Side-chain replacements in a nanobody against a Hoeflea regulator

This site on a putative transcriptional regulator from Hoeflea poses a problem of mixed chemistry: helices bearing polar and charged side chains adjoin strands with exposed aromatic rings. A binder must cover nonpolar surface while satisfying the polar groups nearby. All structures and binding outcomes here come from computation, and none is measured.

Target: MNVSEPQFDVRDDAVARKLAALAHPARLRLLRHLGATDSCCVKDLTGQAGLAQSTVSQHLKVLVEADLVSFRAERQCSRYTVNAEALRELASIIGQTLDHCCGGGCCAAQDDENSNIERQADAPAA

Starting nanobody: EVQLVESGGGLVQPGGSLTLSCAASGSISDFFWMAWYRQAPGKKRELVAGITGRGLTQYMDSVKGRFTISRDNAKNSVYLQMNSLRAEDTAVYYCAAAGYDEDLEVEVYWGQGTLVTVSS

This is the structural model for those sequences.
């Protein structure tokens, strides 16, 4: 409740907004389609998502406001492009956070050398 | 009817500064995105800078560090502070704004343009 922890609040707040923007099946599908193409107009996206154009526009607005997708007005369409750098950064932060939670033995630290070979030579589990 | 009115253009020497202003009037008051475009003679119109309702900005590479876009949501206005102007910045600058109509379709509005000339 106190305001004496601004650094953690600011960074966690930004990450939480991006995660909330991803927390919808339609938005995940839109991101996959946009990531597989250079950029898309809204009309092309309605066919891929199986949604009305206004519904697709609402989902894209959420992604744009979270800085995960960039909007550009063009003469005949509203064009959207994935912010790949923002997505990579988000994935890294979330991966590190989850790995920290698993340091207590939930993800990789198994003492059974005989079964799942969790420690042999495998590497970069981070 | 939404109308966008640009102002602030003019003649300026290289290295100089200008502030462009654009005010939106009409029945739509919540634009989720506003922007400045420019078009030099014989060239295509290009995005210079954009800004969302929450203040997230985007810039073309050649203006980063020299131009700053800002907006005043209460006035439905967007501004472009242009510093360290170069001859290549000479163009007609257009204001653009995007909002949603009652059917949740995106509507984009354009101004008539304001001329910026950078010349000694």
């Amino acid at each position: 409740m106190n305001v004496s922890e601004p650094q953690f609040d600011v960074r966690d707040d930004a990450v939480a907004r991006k995660l909330a923007a991803l927390a919808h099946p339609a938005r995940l599908r839109l991101l996959r389609h946009l990531g597989a193409t250079d950029s898309c107009c809204v009309k092309d996206l309605t066919g891929q998502a199986g949604l009305a154009q206004s519904t697709v526009s609402q989902h894209l607005k959420v992604l744009v406001e979270a800085d995960l997708v960039s909007f550009r007005a063009e003469r005949q369409c509203s064009r959207y492009t994935v912010n790949a750098e923002a997505l990579r950064e988000l994935a890294s932060i979330i991966g590190q956070t989850l790995d920290h939670c698993c340091g207590g033995g939930c993800c990789a630290a198994q003492d059974d050398e005989n079964s799942n070979i969790e420690r042999q030579a495998d590497a970069p589990a981070a | 009817e939404v109308q966008l009115v640009e102002s602030g253009g003019g003649l300026v020497q290289p290295g100089g500064s200008l502030t462009l202003s654009c005010a939106a009037s009409g029945s739509i008051s919540d634009f989720f995105w506003m922007a400045w475009y420019r078009q030099a003679p014989g060239k295509k119109r290009e995005l210079v800078a954009g800004i969302t309702g929450r203040g997230l900005t985007q810039y073309m590479d050649s203006v980063k560090g020299r131009f700053t876009i800002s907006r005043d949501n209460a006035k439905n206005s967007v501004y472009l502070q242009m510093n360290s102007l170069r001859a290549e910045d000479t163009a007609v600058y257009y204001c653009a704004a995007a909002g949603y109509d009652e059917d949740l379709e995106v509507e984009v509005y354009w101004g008539q343009g304001t001329l910026v000339t950078v010349s000694s």

Each chain is numbered sequentially, without antibody conventions. Replacements are always in the binder and are made on the running best, initially the starting nanobody.

1. W33V + V108F alters a CDR1 tryptophan lying against target F71 and a CDR3 valine against target A73. Which is predicted to bind more tightly, this design or the running best? The running best. The variant has no reliable placement; losing the indole or crowding the strand could be responsible.

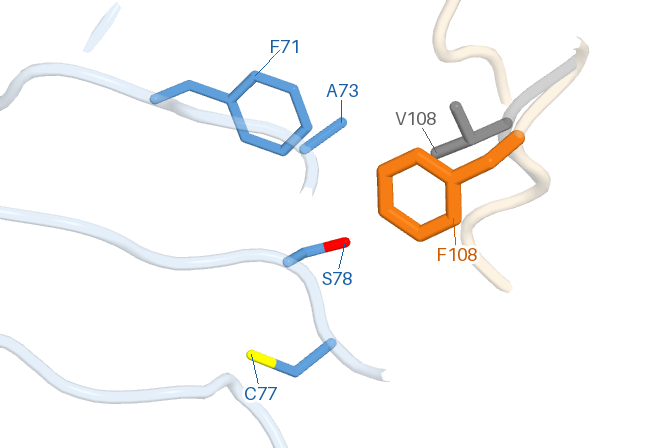
V108F near target F71, A73 and S78, with the old side chain gray, the new one orange and target residues blue. These views use one predicted model apiece and draw its polar contacts as dashes; the text goes by what most predictions agree on, which may be fewer bonds.

2. W33R + Q58E changes that tryptophan and a CDR2 glutamine that grazes target F71. What is the expected effect? Unfavourable: predicted binding suffers. No dependable complex emerges, perhaps because charges suit this aromatic patch poorly.

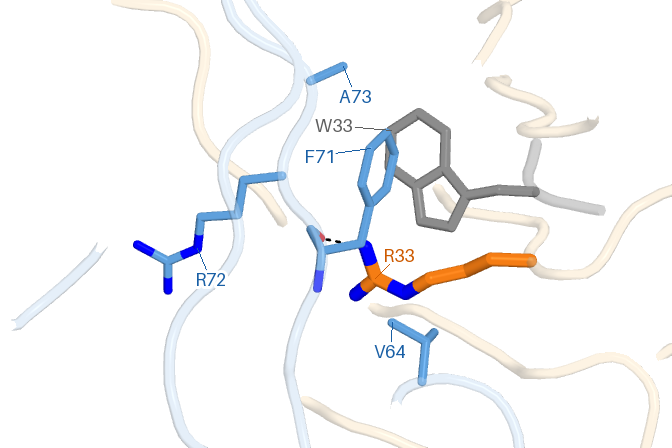
W33R beside target F71, R72 and A73.

3. In CDR2, R54 sits near the similarly charged target R17, and L56 rests on target E65 and D67. If the running best acquires R54F + L56I, which way does predicted binding move? Downward, most likely. Removing an apparent repulsion is not enough, and the uncertain structure cannot show why.

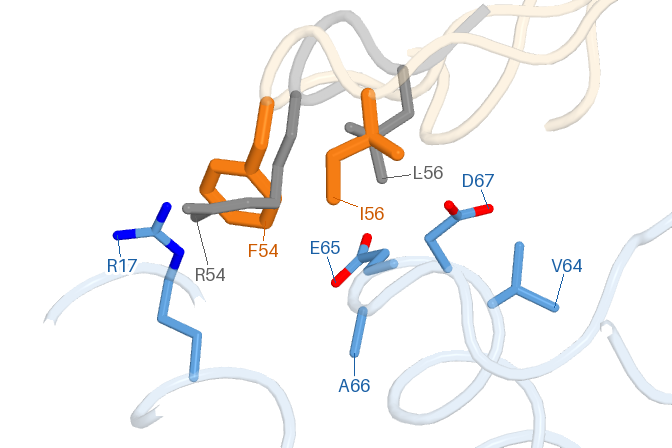
R54F + L56I near target R17, E65 and D67.

4. G53S + L104D replaces a CDR2 glycine skimming target E65 and a CDR3 leucine against target S54 and Q58. Where does this design stand in predicted binding? Ahead of the running best, so both replacements carry forward. Binder S53 has no steady partner, while D104 meets target Q58 and forms a salt bridge with target K61. Binder W33 gains a hydrogen bond to the target F71 backbone, and binder R54 pairs with target D67. Aspartate plausibly suits this polar helix, though neither replacement is tested alone.

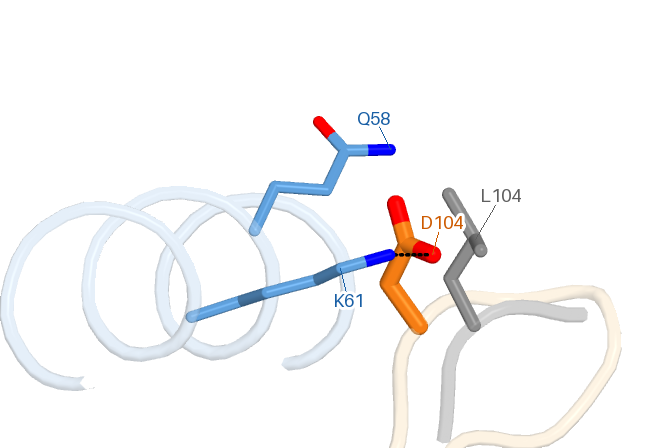
L104D beside target Q58 and K61.

5. T52D + Y100V changes a CDR2 threonine brushing target D67 and a CDR3 tyrosine against target K61. Is modelled complex formation favoured or disfavoured? Strongly disfavoured, with no convincing arrangement. Aspartate may repel target D67, and valine may be too short to reach the helix.

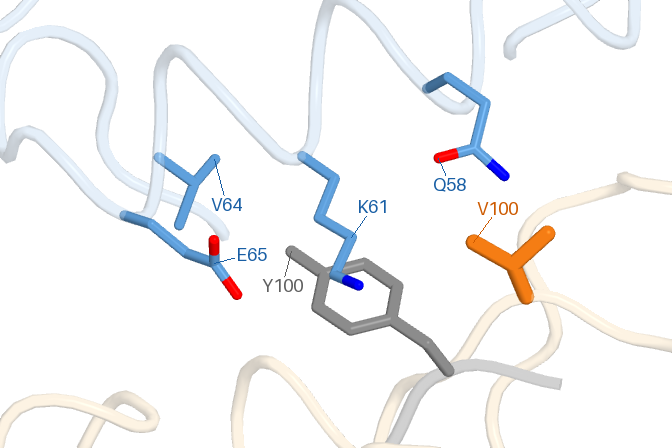
Y100V near target Q58, K61 and V64.

6. Binder F32, in CDR1, covers target V64 and F71, while binder R54 bonds to target D67 and the E65 backbone. Which should bind more tightly, F32Y + R54K or the running best? The running best, by a wide predicted margin. The geometry is unresolved, but the hydroxyl may be costly to bury, and lysine may not reproduce arginine's contacts.

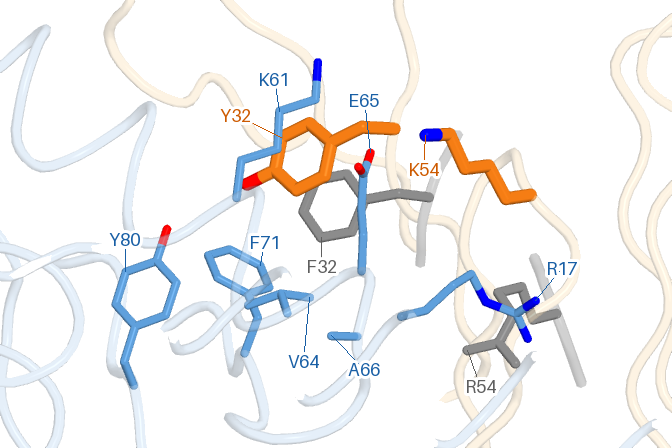
F32Y + R54K near target R17, V64, E65 and F71.

7. R54K + Q58F exchanges the same arginine and the glutamine bordering target F71. How is the effect best characterised? Very unfavourable: predicted binding suffers greatly, and no trustworthy structure results. Both lysine designs fare badly, which casts suspicion on R54K without isolating it.

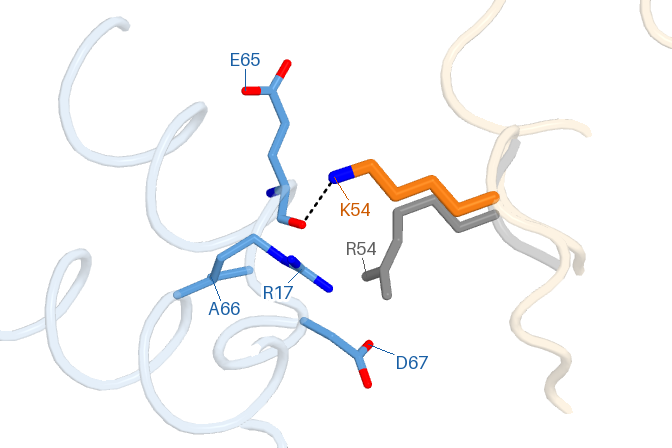
R54K near target R17, E65 and D67.

8. Q58A + D104Q trims that glutamine and neutralises the aspartate paired with target K61. Which direction would computed binding take? Most likely steeply downward. The complex is uncertain; a longer, uncharged side chain at binder position 104 may fit the helix less well.

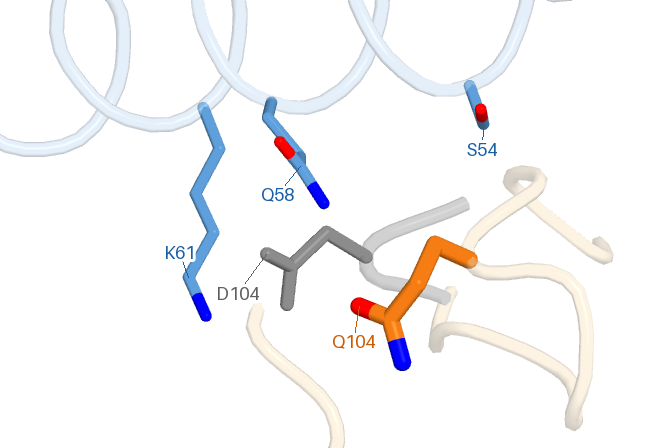
D104Q beside target S54, Q58 and K61.

9. W33R + Y100F changes the tryptophan against target F71 and R72 and the tyrosine against target K61. Where does predicted binding stand? Far behind the running best, with no settled placement. Arginine may be a poor substitute for indole beside the positive target R72.

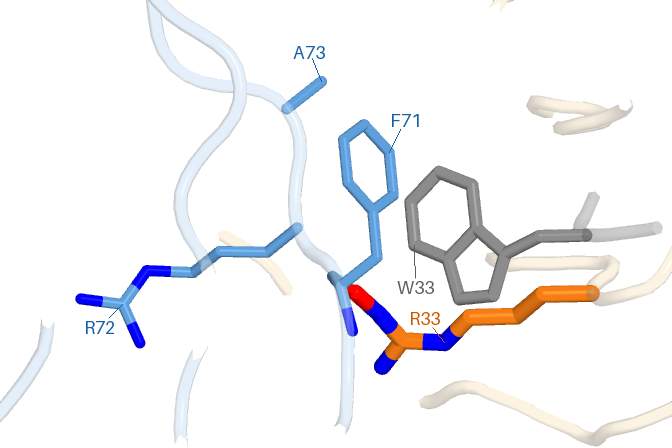
W33R beside target F71, R72 and A73.

10. W33Y + Y100L replaces the same aromatic pair, on target F71, R72 and K61. Does the prediction favour or disfavour complex formation? It disfavours it. Binder Y33 keeps target F71 but lacks the backbone bond and the R72 contact. Binder L100 touches target Q58 and K61, while binder R54 and D104 lose their salt bridges. The smaller ring may anchor the strand less well.

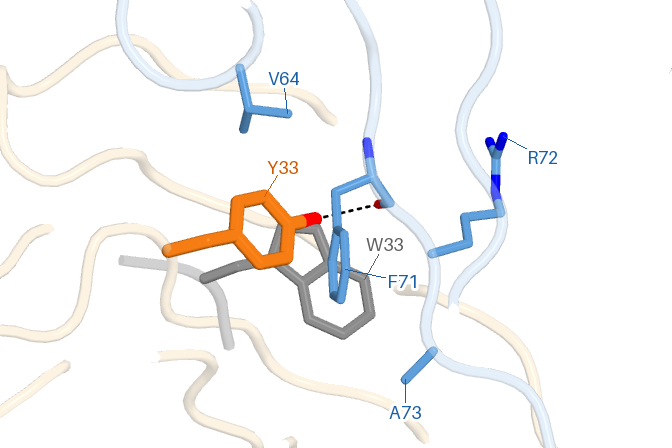
W33Y near target V64, F71 and R72.

11. F32R + R54S replaces the ring on target V64 and F71 and the arginine paired with target D67. Which design is expected to bind more tightly? The running best. Binder R32 takes over the salt bridge, but the nanobody shifts and its W33 loses the backbone bond. The new pairing may come at the expense of strand contacts.

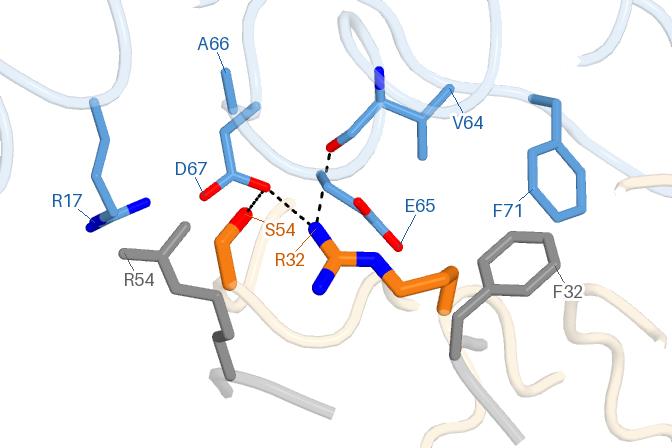
F32R + R54S near target V64, E65, D67 and F71.

12. Y100L + V106E changes CDR3 residues resting on target K61 and F71, respectively. What is the effect? Favourable: predicted binding improves, and both replacements stay. Binder L100 lies along target S57, Q58 and K61. Binder E106 still touches target F71 and hydrogen-bonds to target S78 and, through its own backbone, target S57. Binder S53 now bonds to target E65. Together these gains seem to outweigh the loss of binder R54's salt bridge.

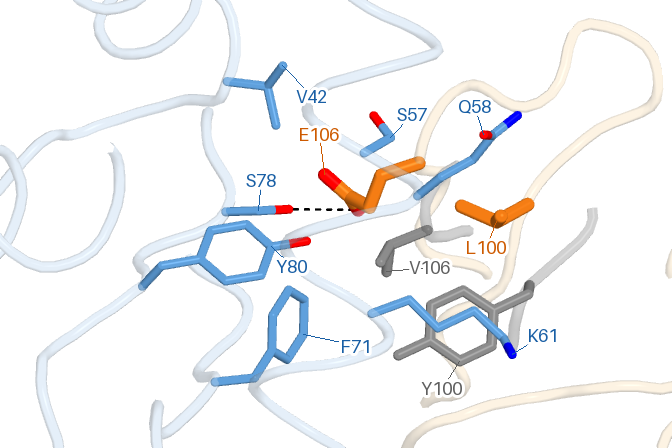
Y100L + V106E among target S57, Q58, K61, F71 and S78.

13. Binder L56 leans on target D67, and binder Q58 lightly meets target F71. With L56P + Q58L, which way would predicted binding move? Sharply downward, most likely. Proline keeps the D67 contact, the new leucine finds no lasting partner, and binder E106 loses its bond to target S57. Proline may strain CDR2, but the contacts hardly explain so large a drop.

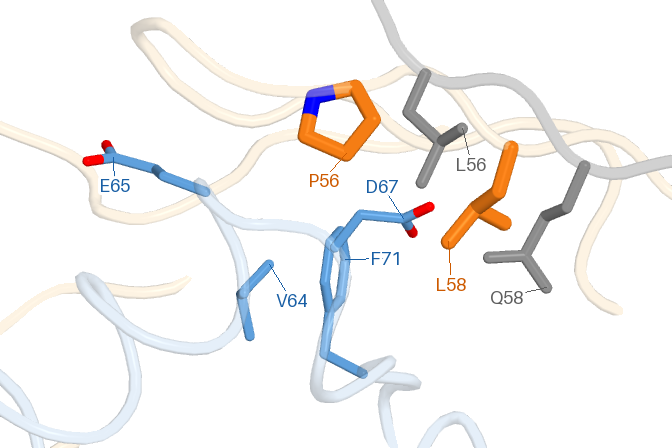
L56P + Q58L near target D67 and F71.

14. W33N + R54Q puts amides in place of the tryptophan on target F71 and R72 and the arginine against target R17. Where does this design rank in predicted binding? Far behind the running best. It cannot be placed reliably, possibly because both smaller side chains give up packing surface.

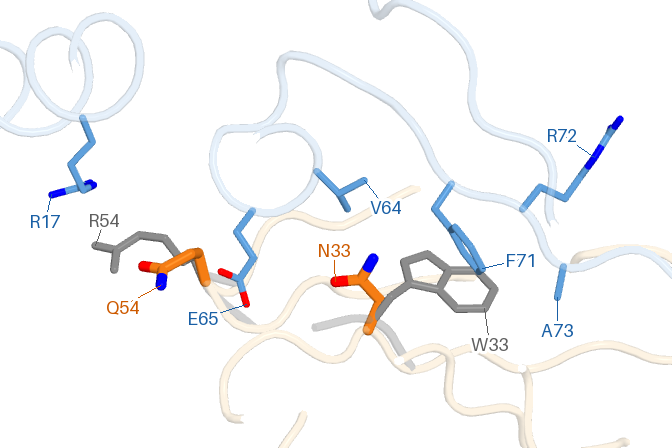
W33N + R54Q near target R17, F71 and R72.

15. F32M + D103P changes the ring spanning target K61, V64, E65 and F71, and a CDR3 aspartate just reaching target S54. Is computed complex formation favoured? No, it is disfavoured. Methionine contacts target K61 and Y80, the nanobody moves, and its A98 leaves target F71. A flexible chain may hold the helix–strand junction less well than a ring, though proline could also contribute.

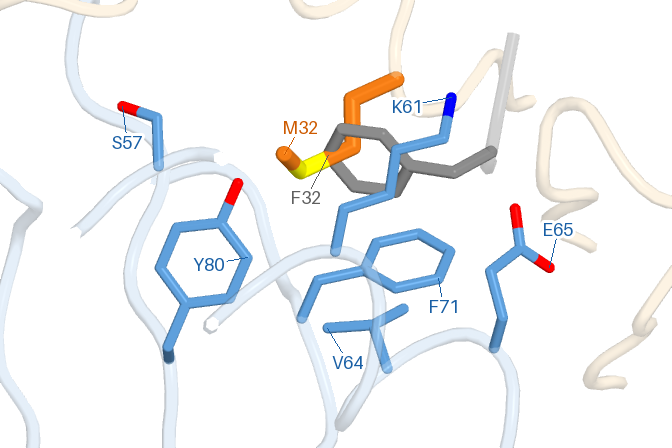
F32M among target K61, V64, F71 and Y80.

16. L56G + E106Q removes the leucine on target D67 and neutralises the glutamate bonded to target S57 and S78. Which is predicted to bind more tightly, this design or the running best? This design, which becomes the running best. Glycine makes no steady contact, while binder Q106 keeps both bonds and adds one to target Y80. An amide can donate as well as accept hydrogen bonds, which may help, although glycine's share is unknown.

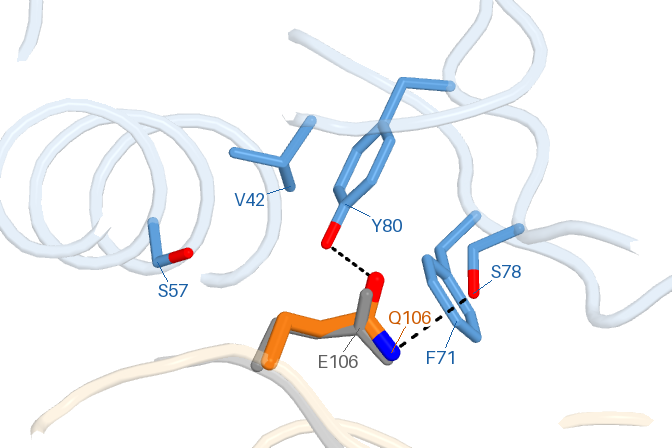
E106Q among target S57, F71, S78 and Y80.

17. S53H + L100Q changes the serine bonded to target E65 and the leucine along target S57, Q58 and K61. What effect is expected? A very unfavourable one: modelled binding suffers badly. Both new residues only skim the target, and binder Q106 loses its contacts with target S57 and F71. A poorer fit against the helix probably loosens CDR3.

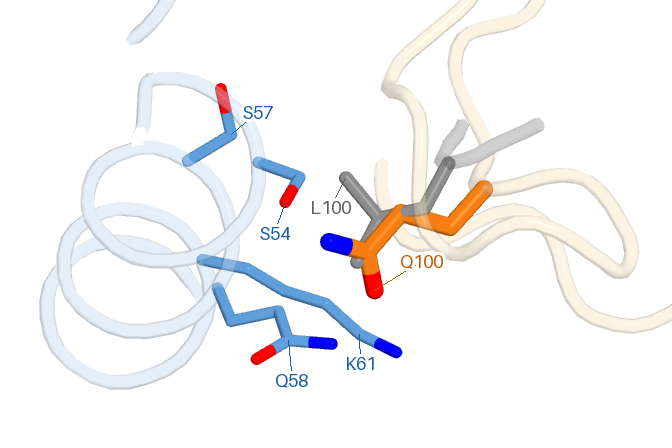
L100Q beside target S57, Q58 and K61.

18. F32L + D104G replaces the ring across target K61, V64, E65 and F71 and the aspartate now hydrogen-bonded to target Q58. Where would predicted binding go? Far downward, most likely. No credible complex is found; reduced packing and a floppier CDR3 are both possible causes.

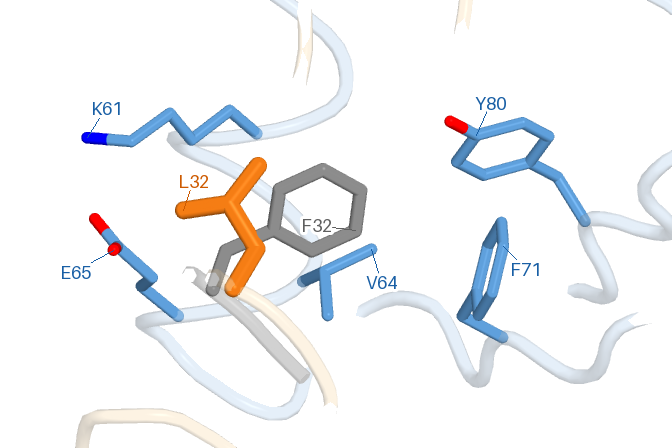
F32L near target K61, V64, E65 and F71.

Design 16 ranks highest in the series. It differs from the start by G53S + L56G + Y100L + L104D + V106Q and is predicted to bind far better, with a confidently modelled interface.

Final nanobody: EVQLVESGGGLVQPGGSLTLSCAASGSISDFFWMAWYRQAPGKKRELVAGITSRGGTQYMDSVKGRFTISRDNAKNSVYLQMNSLRAEDTAVYYCAAAGLDEDDEQEVYWGQGTLVTVSS

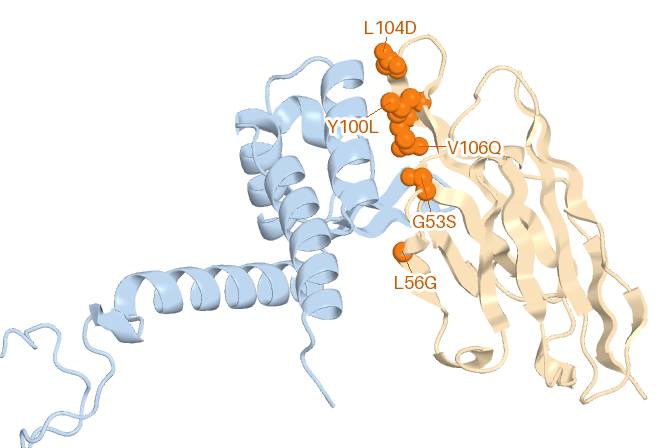
The final complex, with the target pale blue, the binder pale orange and side chains differing from the start as orange spheres.

The predictions favour an aromatic core around target F71, with binder F32 bridging helix and strand and binder W33 both packing and bonding to the backbone. Binder A98 adds to this core, while binder Y37, L47, V108 and W110 cover target R72 and A73.

Along the target helix, they favour leucine at binder position 100, aspartate at 104 facing target Q58, and serine at 53 facing target E65. Glutamine at binder position 106 suits the hydroxyls of target S78 and Y80, and position 56 can do without a side chain. Binder R54 is worth keeping despite the nearby target R17, since every design replacing it ranks lower.

The predictions argue against replacing either CDR1 aromatic, even conservatively, and against valine or glutamine at binder position 100, loss of the aspartate at 104, or proline at 56. Because all replacements come in pairs, each single-position preference remains an inference.